Scientist: The target is a DUF3173 domain-containing protein from Bacillota: MLIVTKEDLMNLGYGKYQAEDIIRKAKAVMVSKGYAYYLNKRLGRVPVGAVESVLGIELESIAKEVETVG

The starting binder is this antibody Fv: VH: QVQLQQSGPRLVRPSQTLSLTCAISGDSLSNPSPQNSWIRQSPSRGLEWLGRTGVRPSAPNYYAVSVKSRITVNPDTSRNQFTLQLNSVTPEDTALYYCARVRYSLRGKKYREYWGQGTLVTVSS VL: QSALTQPASVSGSPGQSITISCTGTSSDIGDLELVSWYQQHPDKAPKVLLYDVSKRPSGVSSRFSGSKSGNTASLTISGLQAEDQADYHCSSLGDDEPNVFGGGTKLTVL

Predicted structure:
């Protein structure tokens, strides 16, 4: 499972404020699913799925979770 | 290999619109996380970011405050290129114009940045 | 746009290490960790040397390193070579805009 930080979002093209807001909202998504760990205000790491839920888009393929042996 | 090829006029008269094109080869403009920017450089102002496409084709573009009222950046996925339009130019818009593209992969934390060759645009009567 | 402050010029001899500073307000540099550094030779486009303060893209020599302390970022070039003679620019995200550039630093290799 990929973890997303504010720095990742900014490297993807989101502004500083946008990235901070997205992380905050992704933490709220995780809390709403019953994960109280994400109530931590200093936590800056969230699952990519929560971020995608906030944005309504797929950020990037996760196909490489299944490696192909060549 | 990803390459950005710029095209457009080198001379534009005051009050006209400056239009430049940046064609992308070796990569697709429609990839999910493109940052496609226009930057200019002059002796008096150094490097100056002008604007960029949103993180997706449907997302709002971002523009520098100094040019926000006059600038448009347009992606064209069918031609795999993006354009700059700067309206109502004056001699102060004379500069070397660059396009640039950033790719970032969440898997592997891989960052790549590509710049066009530059286009010197003179705004003069 | 708020400016990032760089020295106008620096110089060094081959084999030495030199450092170029980039100073801004705390909102521009100190909390973001997204300072980038660019090398620009005459008549060429800028080339990114570092992103996220200290990270090197593929193909960039390990002689280039970066750091940040407070609202000042630094680019260090070790083992200085003649080919390092160029202009160097820092950039960071501004509060209202994605990128803000420093004024640039001319490096002369003696």
């Amino acid at each position: 499972m990929l973890i997303v930080t504010k720095e990742d979002l900014m490297n993807l093209g989101y502004g500083k404020y946008q990235a901070e807001d997205i992380i905050r909202k992704a933490k709220a998504v995780m809390v709403s699913k019953g994960y109280a760990y994400y109530l931590n205000k200093r936590l800056g790491r969230v699952p990519v799925g929560a971020v995608e839920s906030v944005l309504g888009i797929e950020l990037e393929s996760i196909a490489k979770e299944v490696e192909t042996v060549g | 290999q990803v390459q950005l090829q710029q095209s457009g006029p080198r001379l534009v008269r005051p009050s006209q619109t400056l239009s430049l094109t940046c064609a992308i080869s070796g990569d697709s403009l429609s990839n999910p996380s493109p940052q496609n920017s226009w930057i200019r450089q002059s002796p008096s102002r150094g490097l100056e970011w002008l604007g960029r496409t949103g993180v997706r084709p449907s997302a709002p573009n971002y523009y520098a405050v100094s040019v926000k009222s006059r600038i448009t950046v347009n992606p064209d996925t069918s031609r795999n290129q993006f354009t700059l339009q700067l309206n109502s130019v004056t001699p102060e818009d004379t500069a070397l114009y660059y396009c640039a593209r950033v790719r970032y992969s969440l898997r592997g934390k891989k960052y790549r940045e590509y710049w066009g060759q530059g286009t010197l645009v003179t705004v003069s009567s | 746009q708020s400016a990032l402050t760089q020295p106008a010029s620096v110089s060094g001899s081959p084999g030495q290490s030199i450092t170029i500073s980039c100073t801004g307000t705390s909102s521009d540099i100190g909390d973001l960790e997204l300072v980038s550094w660019y090398q620009q030779h005459p008549d060429k486009a800028p080339k990114v040397l570092l992103y996220d303060v200290s990270k090197r893209p593929s193909g960039v020599s390990s002689r280039f390193s970066g750091s940040k302390s407070g609202n000042t970022a630094s680019l260090t070039i070790s083992g200085l070579q003649a080919e390092d003679q160029a202009d160097y620019h820092c950039s960071s995200l501004g509060d209202d805009e994605p990128n803000v550039f420093g004024g640039g630093t001319k490096l002369t290799v003696l």

Where do they meet?

Colleague: Mainly along a target helix carrying Asp8, Met10, Asn11 and Leu12, and the following loop at Gly13 and Tyr14. Antibody residues take H: for heavy or L: for light, target residues have no prefix, and numbering is sequential along each chain. All structures and binding changes come from a model's assessment of each variant's interface, so they are computed rather than measured.

Scientist: What happens in the first trial, with L:E33L, L:Y51F and L:D95S?

Colleague: The combination is predicted to be strongly deleterious. It removes an acid near Glu7, but also the L:Asp95 salt bridge to Lys16 and the hydroxyl of L:Tyr51, which grazes Asn11. No reliable pose emerges, so the cause is unclear. The starting design remains the incumbent, the best so far and the base for the next trial.

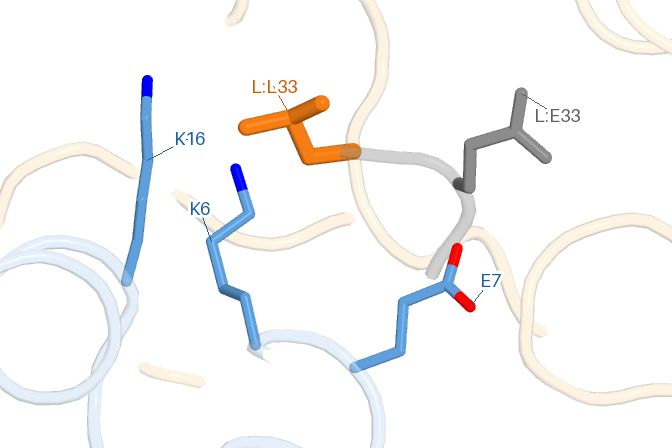
L:E33L is laid onto the earlier pose, with the old side chain gray, the new one orange, and target Lys6, Glu7 and Lys16 blue. These views use one predicted model apiece and draw its polar contacts as dashes; a bond that most other predictions lack is treated as absent in the text.

Scientist: What about H:R56L?

Colleague: That is predicted to be neutral. Arginine only brushes Ile57, whereas leucine lies against Leu12, Tyr14 and Ile62, and H:Pro57 picks up Ile57. The added hydrophobic contact brings no clear advantage, so the incumbent stays.

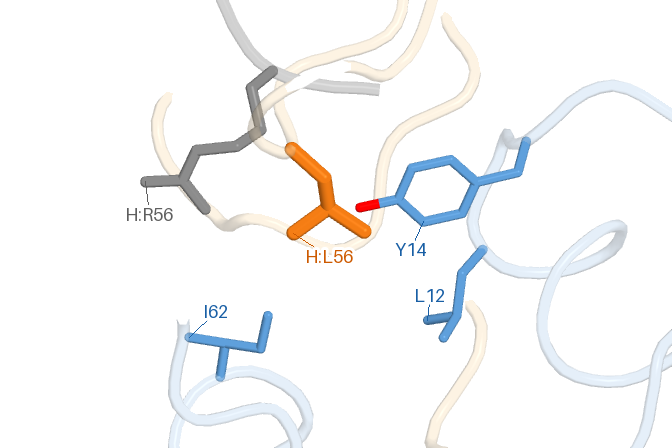
H:R56L is shown in the new pose with Leu12, Tyr14 and Ile62.

Scientist: And H:L106K with L:D95Y?

Colleague: Together they are predicted to be strongly deleterious. H:Leu106 nestles among Val4, Asp8, Leu12 and Leu59. Lysine would bring charge into that largely nonpolar patch, while tyrosine cannot keep the Lys16 salt bridge. Either could matter, and the variant's placement is uncertain.

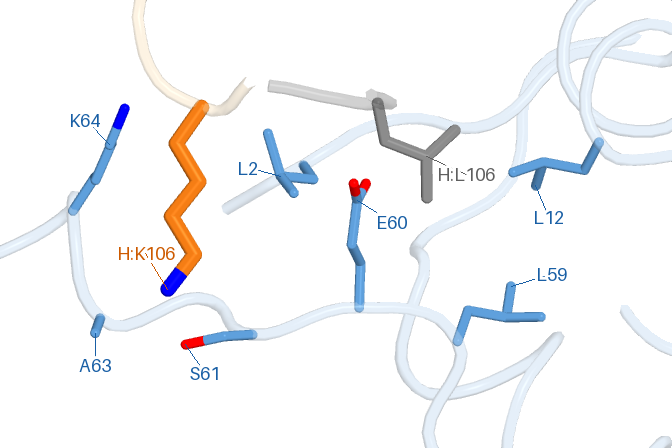
H:L106K is overlaid on the earlier pose near Leu2, Leu12 and Leu59.

Scientist: How does H:L106N fare alone?

Colleague: It is predicted to be strongly deleterious too, leaving no dependable pose. Asparagine is about leucine's size but polar, which suggests that this patch needs a hydrophobic partner.

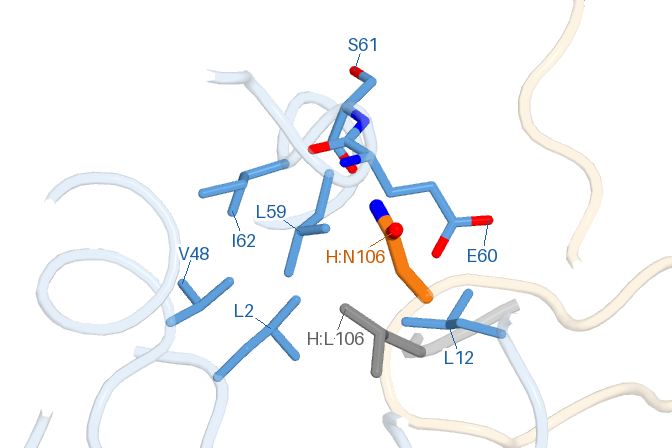
H:L106N is overlaid on the earlier pose near Leu12, Val48 and Leu59.

Scientist: What does L:L34N do?

Colleague: Its predicted effect is neutral. Asparagine keeps leucine's contacts with Glu7 and Met10 and adds hydrogen bonds to Asn11 and the Glu7 backbone. Those bonds may only repay the cost of taking the amide out of water. The mutation is not kept.

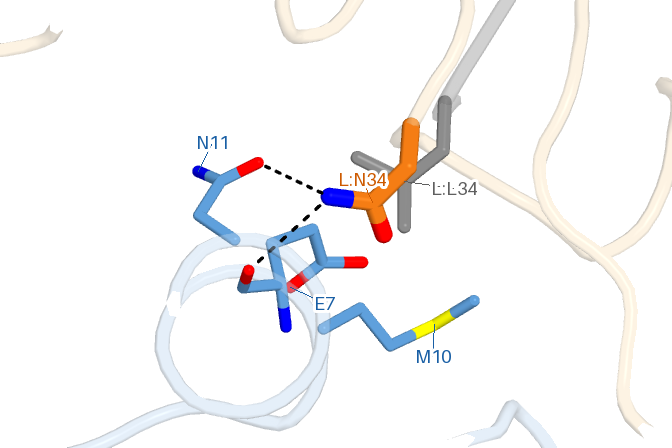
L:L34N appears with Glu7, Met10 and Asn11.

Scientist: What of H:Y104I, H:R107V and H:K109R?

Colleague: This set is predicted to be strongly deleterious. In the incumbent, H:Tyr104 hydrogen-bonds to Asp8 and covers Asn11 and Leu12, H:Lys109 forms a salt bridge with Asp8, and H:Arg107 touches Lys64. Isoleucine cannot make that hydrogen bond, but without a trustworthy new pose or separate tests, no single mutation takes the blame.

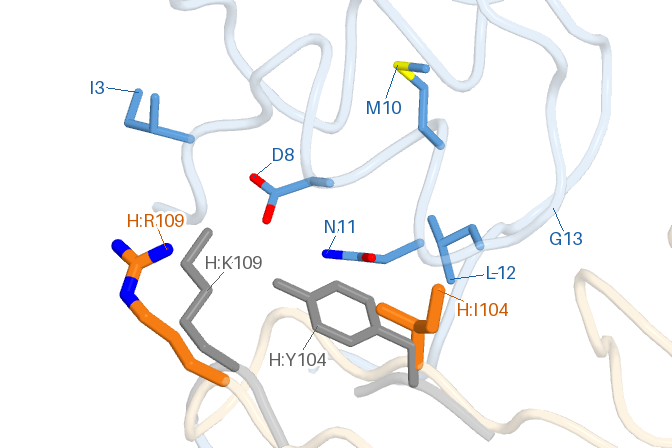
H:Y104I and H:K109R are placed on the earlier pose beside Asp8, Asn11 and Leu12.

Scientist: And H:Q35A, H:V55Y and H:R107S?

Colleague: They are also predicted to be strongly deleterious. Alanine gives up glutamine's hydrogen bond to the Asn11 backbone, tyrosine adds bulk where valine meets Gly13 and Tyr14, and serine shortens the side chain reaching Lys64. The new arrangement is too uncertain to separate these effects.

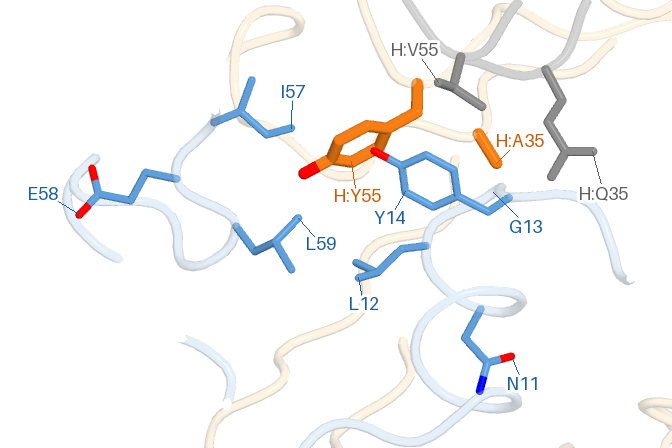
H:V55Y and H:Q35A appear with Asn11, Gly13 and Tyr14.

Scientist: What about H:R107E by itself?

Colleague: The charge reversal is predicted to be strongly deleterious. Glutamate might seem a natural partner for Lys64, which arginine rests against, yet no convincing pose results. Glu60, Glu65 and Glu67 lie nearby, so the wider surface may prefer a positive side chain.

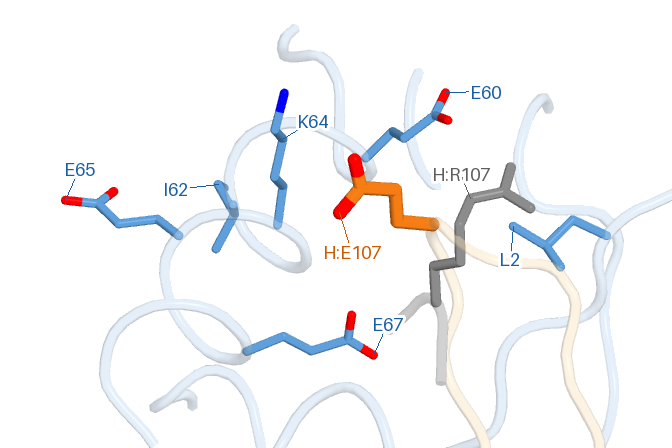
H:R107E is shown among Glu60, Lys64, Glu65 and Glu67.

Scientist: How do H:R52I and L:S27P fare?

Colleague: The pair is predicted to be deleterious. H:Arg52 hydrogen-bonds to the Gly13 backbone, which isoleucine's side chain cannot do, while L:Ser27 has no consistent target contact. The lost bond is a plausible cause, though the pose is unresolved and proline could distort its own loop.

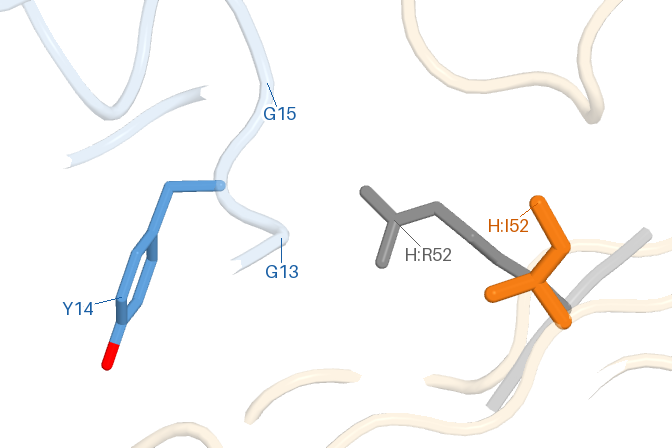
H:R52I appears beside Gly13, Tyr14 and Gly15.

Scientist: And L:S27D with L:L32P?

Colleague: That trial is predicted to be neutral. Neither position steadily touches the target before or after. The pose shifts, letting H:Arg56 hydrogen-bond to the Leu55 backbone and L:Tyr51 meet Asn11, but the starting design is still the incumbent.

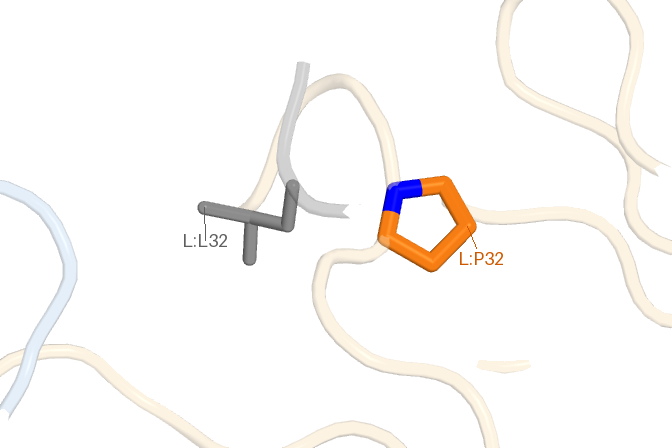
L:L32P is shown in the new pose, with no target residue close enough to draw.

Scientist: What happens with H:Q35A, H:G54F and H:R103Y?

Colleague: These are predicted to be beneficial, and all three enter the incumbent. Positions that had no steady contact now offer aromatic surface: H:Phe54 lies on Leu12 and Gly13, and H:Tyr103 on Val66. The pose moves, and H:Pro60 reaches Gln18. The new packing may outweigh the loss of H:Gln35's backbone hydrogen bond, but the credit belongs to the set.

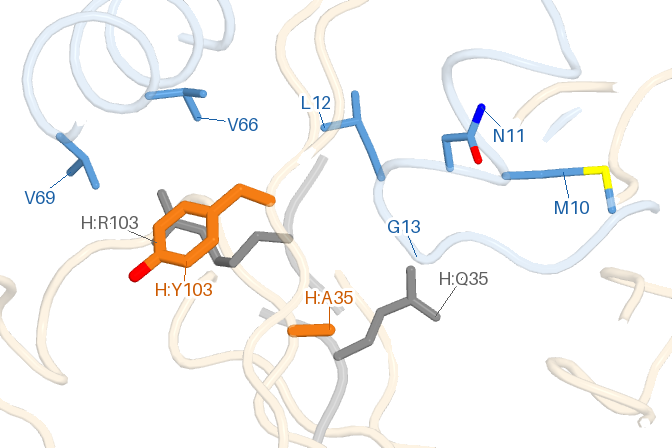
H:R103Y and H:Q35A appear with Asn11, Gly13 and Val66.

Scientist: On that background, what about H:L29I and H:P60I?

Colleague: The prediction is beneficial, so both carry forward. H:Ile29, like the leucine, makes no steady target contact, and H:Ile60 touches Tyr14 and Gln18 as proline does. As the binder resettles, H:Pro32 gains Ile57 and H:Tyr62 gains Tyr14 and Gly15. Meanwhile H:Arg56 lets go of Ile62 and the Leu12 backbone, and H:Ser58 loses its hydrogen bond to Tyr14. The benefit may come from how the loops sit.

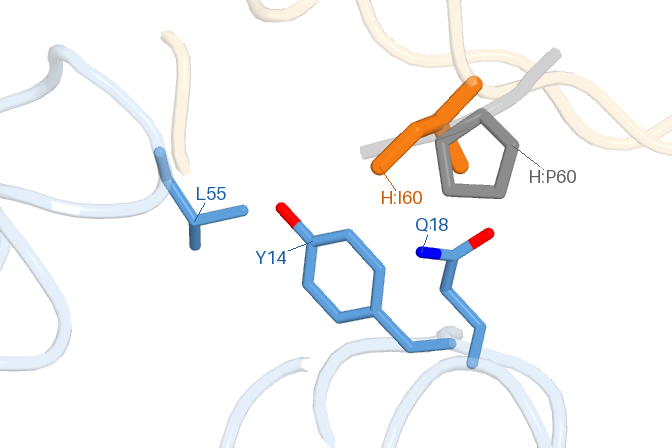
H:P60I is shown in the new pose with Tyr14, Gln18 and Leu55.

Scientist: What does H:V102S do?

Colleague: It is predicted to be beneficial and joins the incumbent. Valine only skims Asn11, serine has no lasting target contact, and L:Tyr51 loses its packing against Asn11. The contacts do not explain this gain.

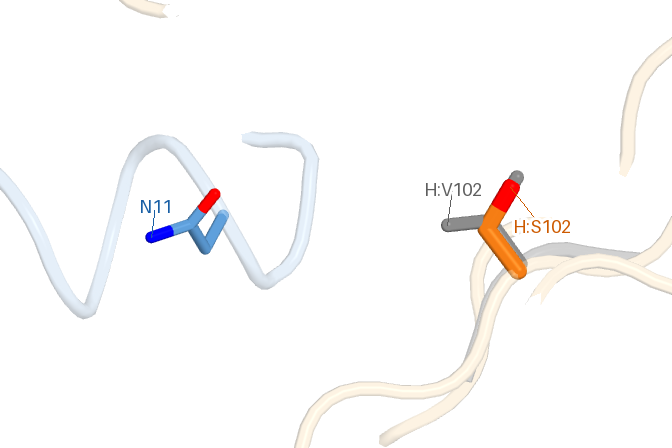
H:V102S appears with Asn11.

Scientist: And H:F54L with H:R107L?

Colleague: This pairing is predicted to be deleterious and is dropped. H:Leu54 keeps Gly13 and Tyr14 but loses phenylalanine's contact with Leu12. H:Arg107 rests on Leu2 in the incumbent, whereas leucine merely grazes Leu2, Lys64 and Glu67. H:Ile60 also leaves Gln18. The smaller side chains may cover too little, despite new contacts from H:Pro57 and H:Tyr62.

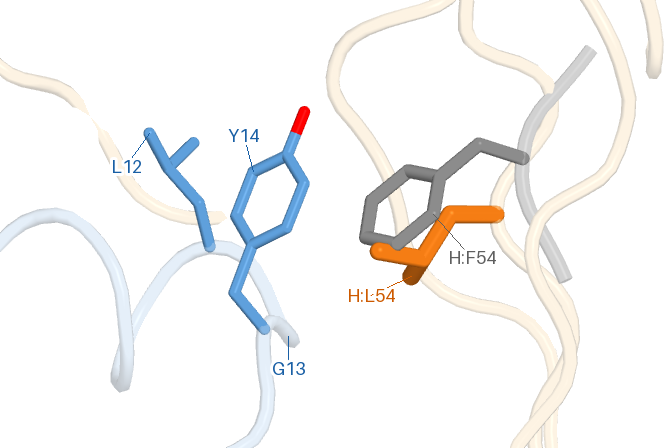
H:F54L is shown against Leu12, Gly13 and Tyr14.

Scientist: How about H:S33R and H:Y111L?

Colleague: They are predicted to be deleterious, so the incumbent stands. H:Arg33 meets Leu59 instead of serine's partner Ile62, while H:Leu111, like tyrosine, hardly reaches Asn11. The pose shifts toward light-chain contacts, including the L:Asp95 salt bridge to Lys16. That apparently fails to offset separating H:Arg52 from the Gly13 backbone, H:Tyr62 from Tyr14 and H:Pro32 from Ile62.

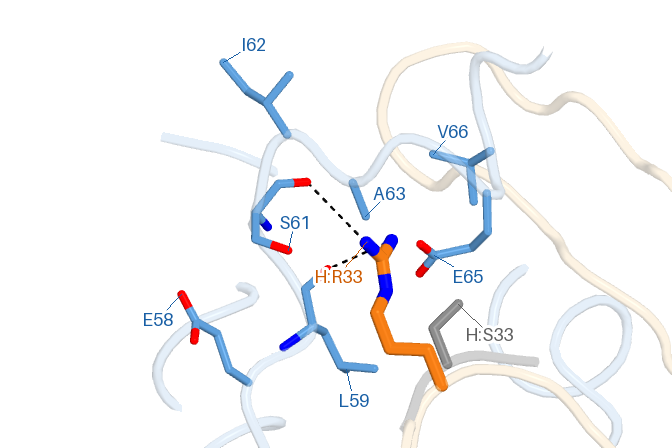
H:S33R appears near Leu59 and Ile62.

Scientist: What happens with L:N99W?

Colleague: It is predicted to be strongly deleterious and is not kept. Neither side chain steadily contacts the target, but H:Tyr62 again loses Tyr14 as L:Asp95 gains Lys16. The bulky ring may disturb neighbouring antibody residues, though the contacts hardly explain so large an effect.

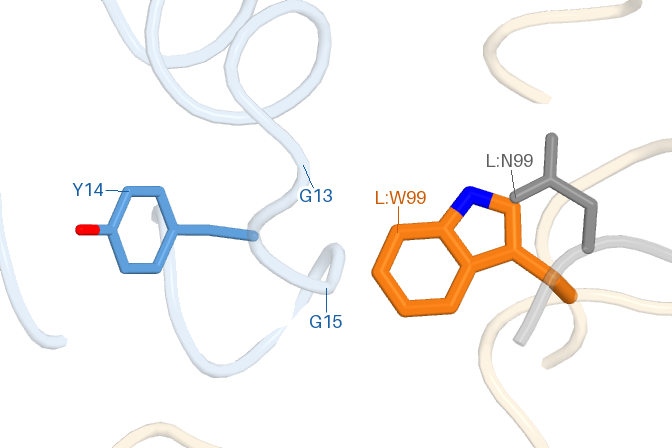
L:N99W is shown with Gly13, Tyr14 and Gly15.

Scientist: Which design is best overall?

Colleague: The one carrying H:L29I, H:Q35A, H:G54F, H:P60I, H:V102S and H:R103Y, together predicted to be strongly beneficial relative to the start, with a confidently modelled interface. Its sequence is: VH: QVQLQQSGPRLVRPSQTLSLTCAISGDSISNPSPANSWIRQSPSRGLEWLGRTFVRPSAINYYAVSVKSRITVNPDTSRNQFTLQLNSVTPEDTALYYCARSYYSLRGKKYREYWGQGTLVTVSS VL: QSALTQPASVSGSPGQSITISCTGTSSDIGDLELVSWYQQHPDKAPKVLLYDVSKRPSGVSSRFSGSKSGNTASLTISGLQAEDQADYHCSSLGDDEPNVFGGGTKLTVL

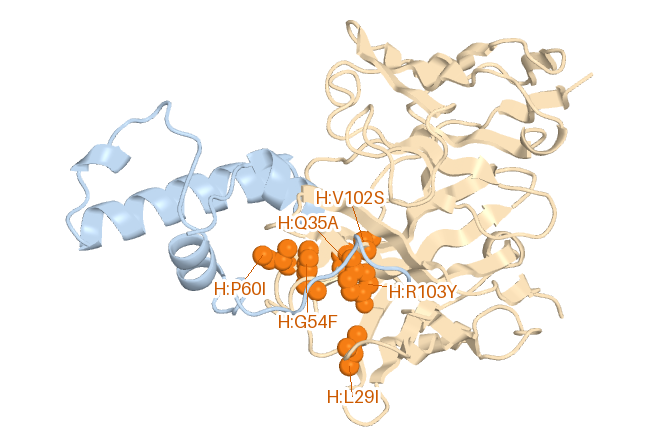
The final complex shows the target in pale blue and the binder in pale orange, with side chains that differ from the start as orange spheres.

Scientist: So what does this target want from a binder?

Colleague: The predictions favor hydrophobic H:Leu106 against Val4 and Leu59, and long, positive H:Arg107 beside Leu2. Single mutations support both. With less direct evidence, they favor holding Asp8 through a hydrogen bond from H:Tyr104 and a salt bridge from H:Lys109.

From Leu12 to Gln18, they favor aromatic and branched packing from H:Phe54, H:Ile60 and H:Tyr62, with H:Arg52 and H:Tyr62 bonding to the loop's backbone. Around that core, H:Pro32 meets Ile57 and Ile62, H:Tyr103 covers Val66, and small, polar H:Ser102 is preferred to valine. The light chain covers Met10 with L:Glu33, L:Leu34 and L:Leu93, and pairs L:Asp31 with Lys16.

They argue against a polar replacement for H:Leu106, an acid in place of H:Arg107, tryptophan in place of L:Asn99, and trading the heavy chain's hold on Gly13 and Tyr14 for extra light-chain contacts.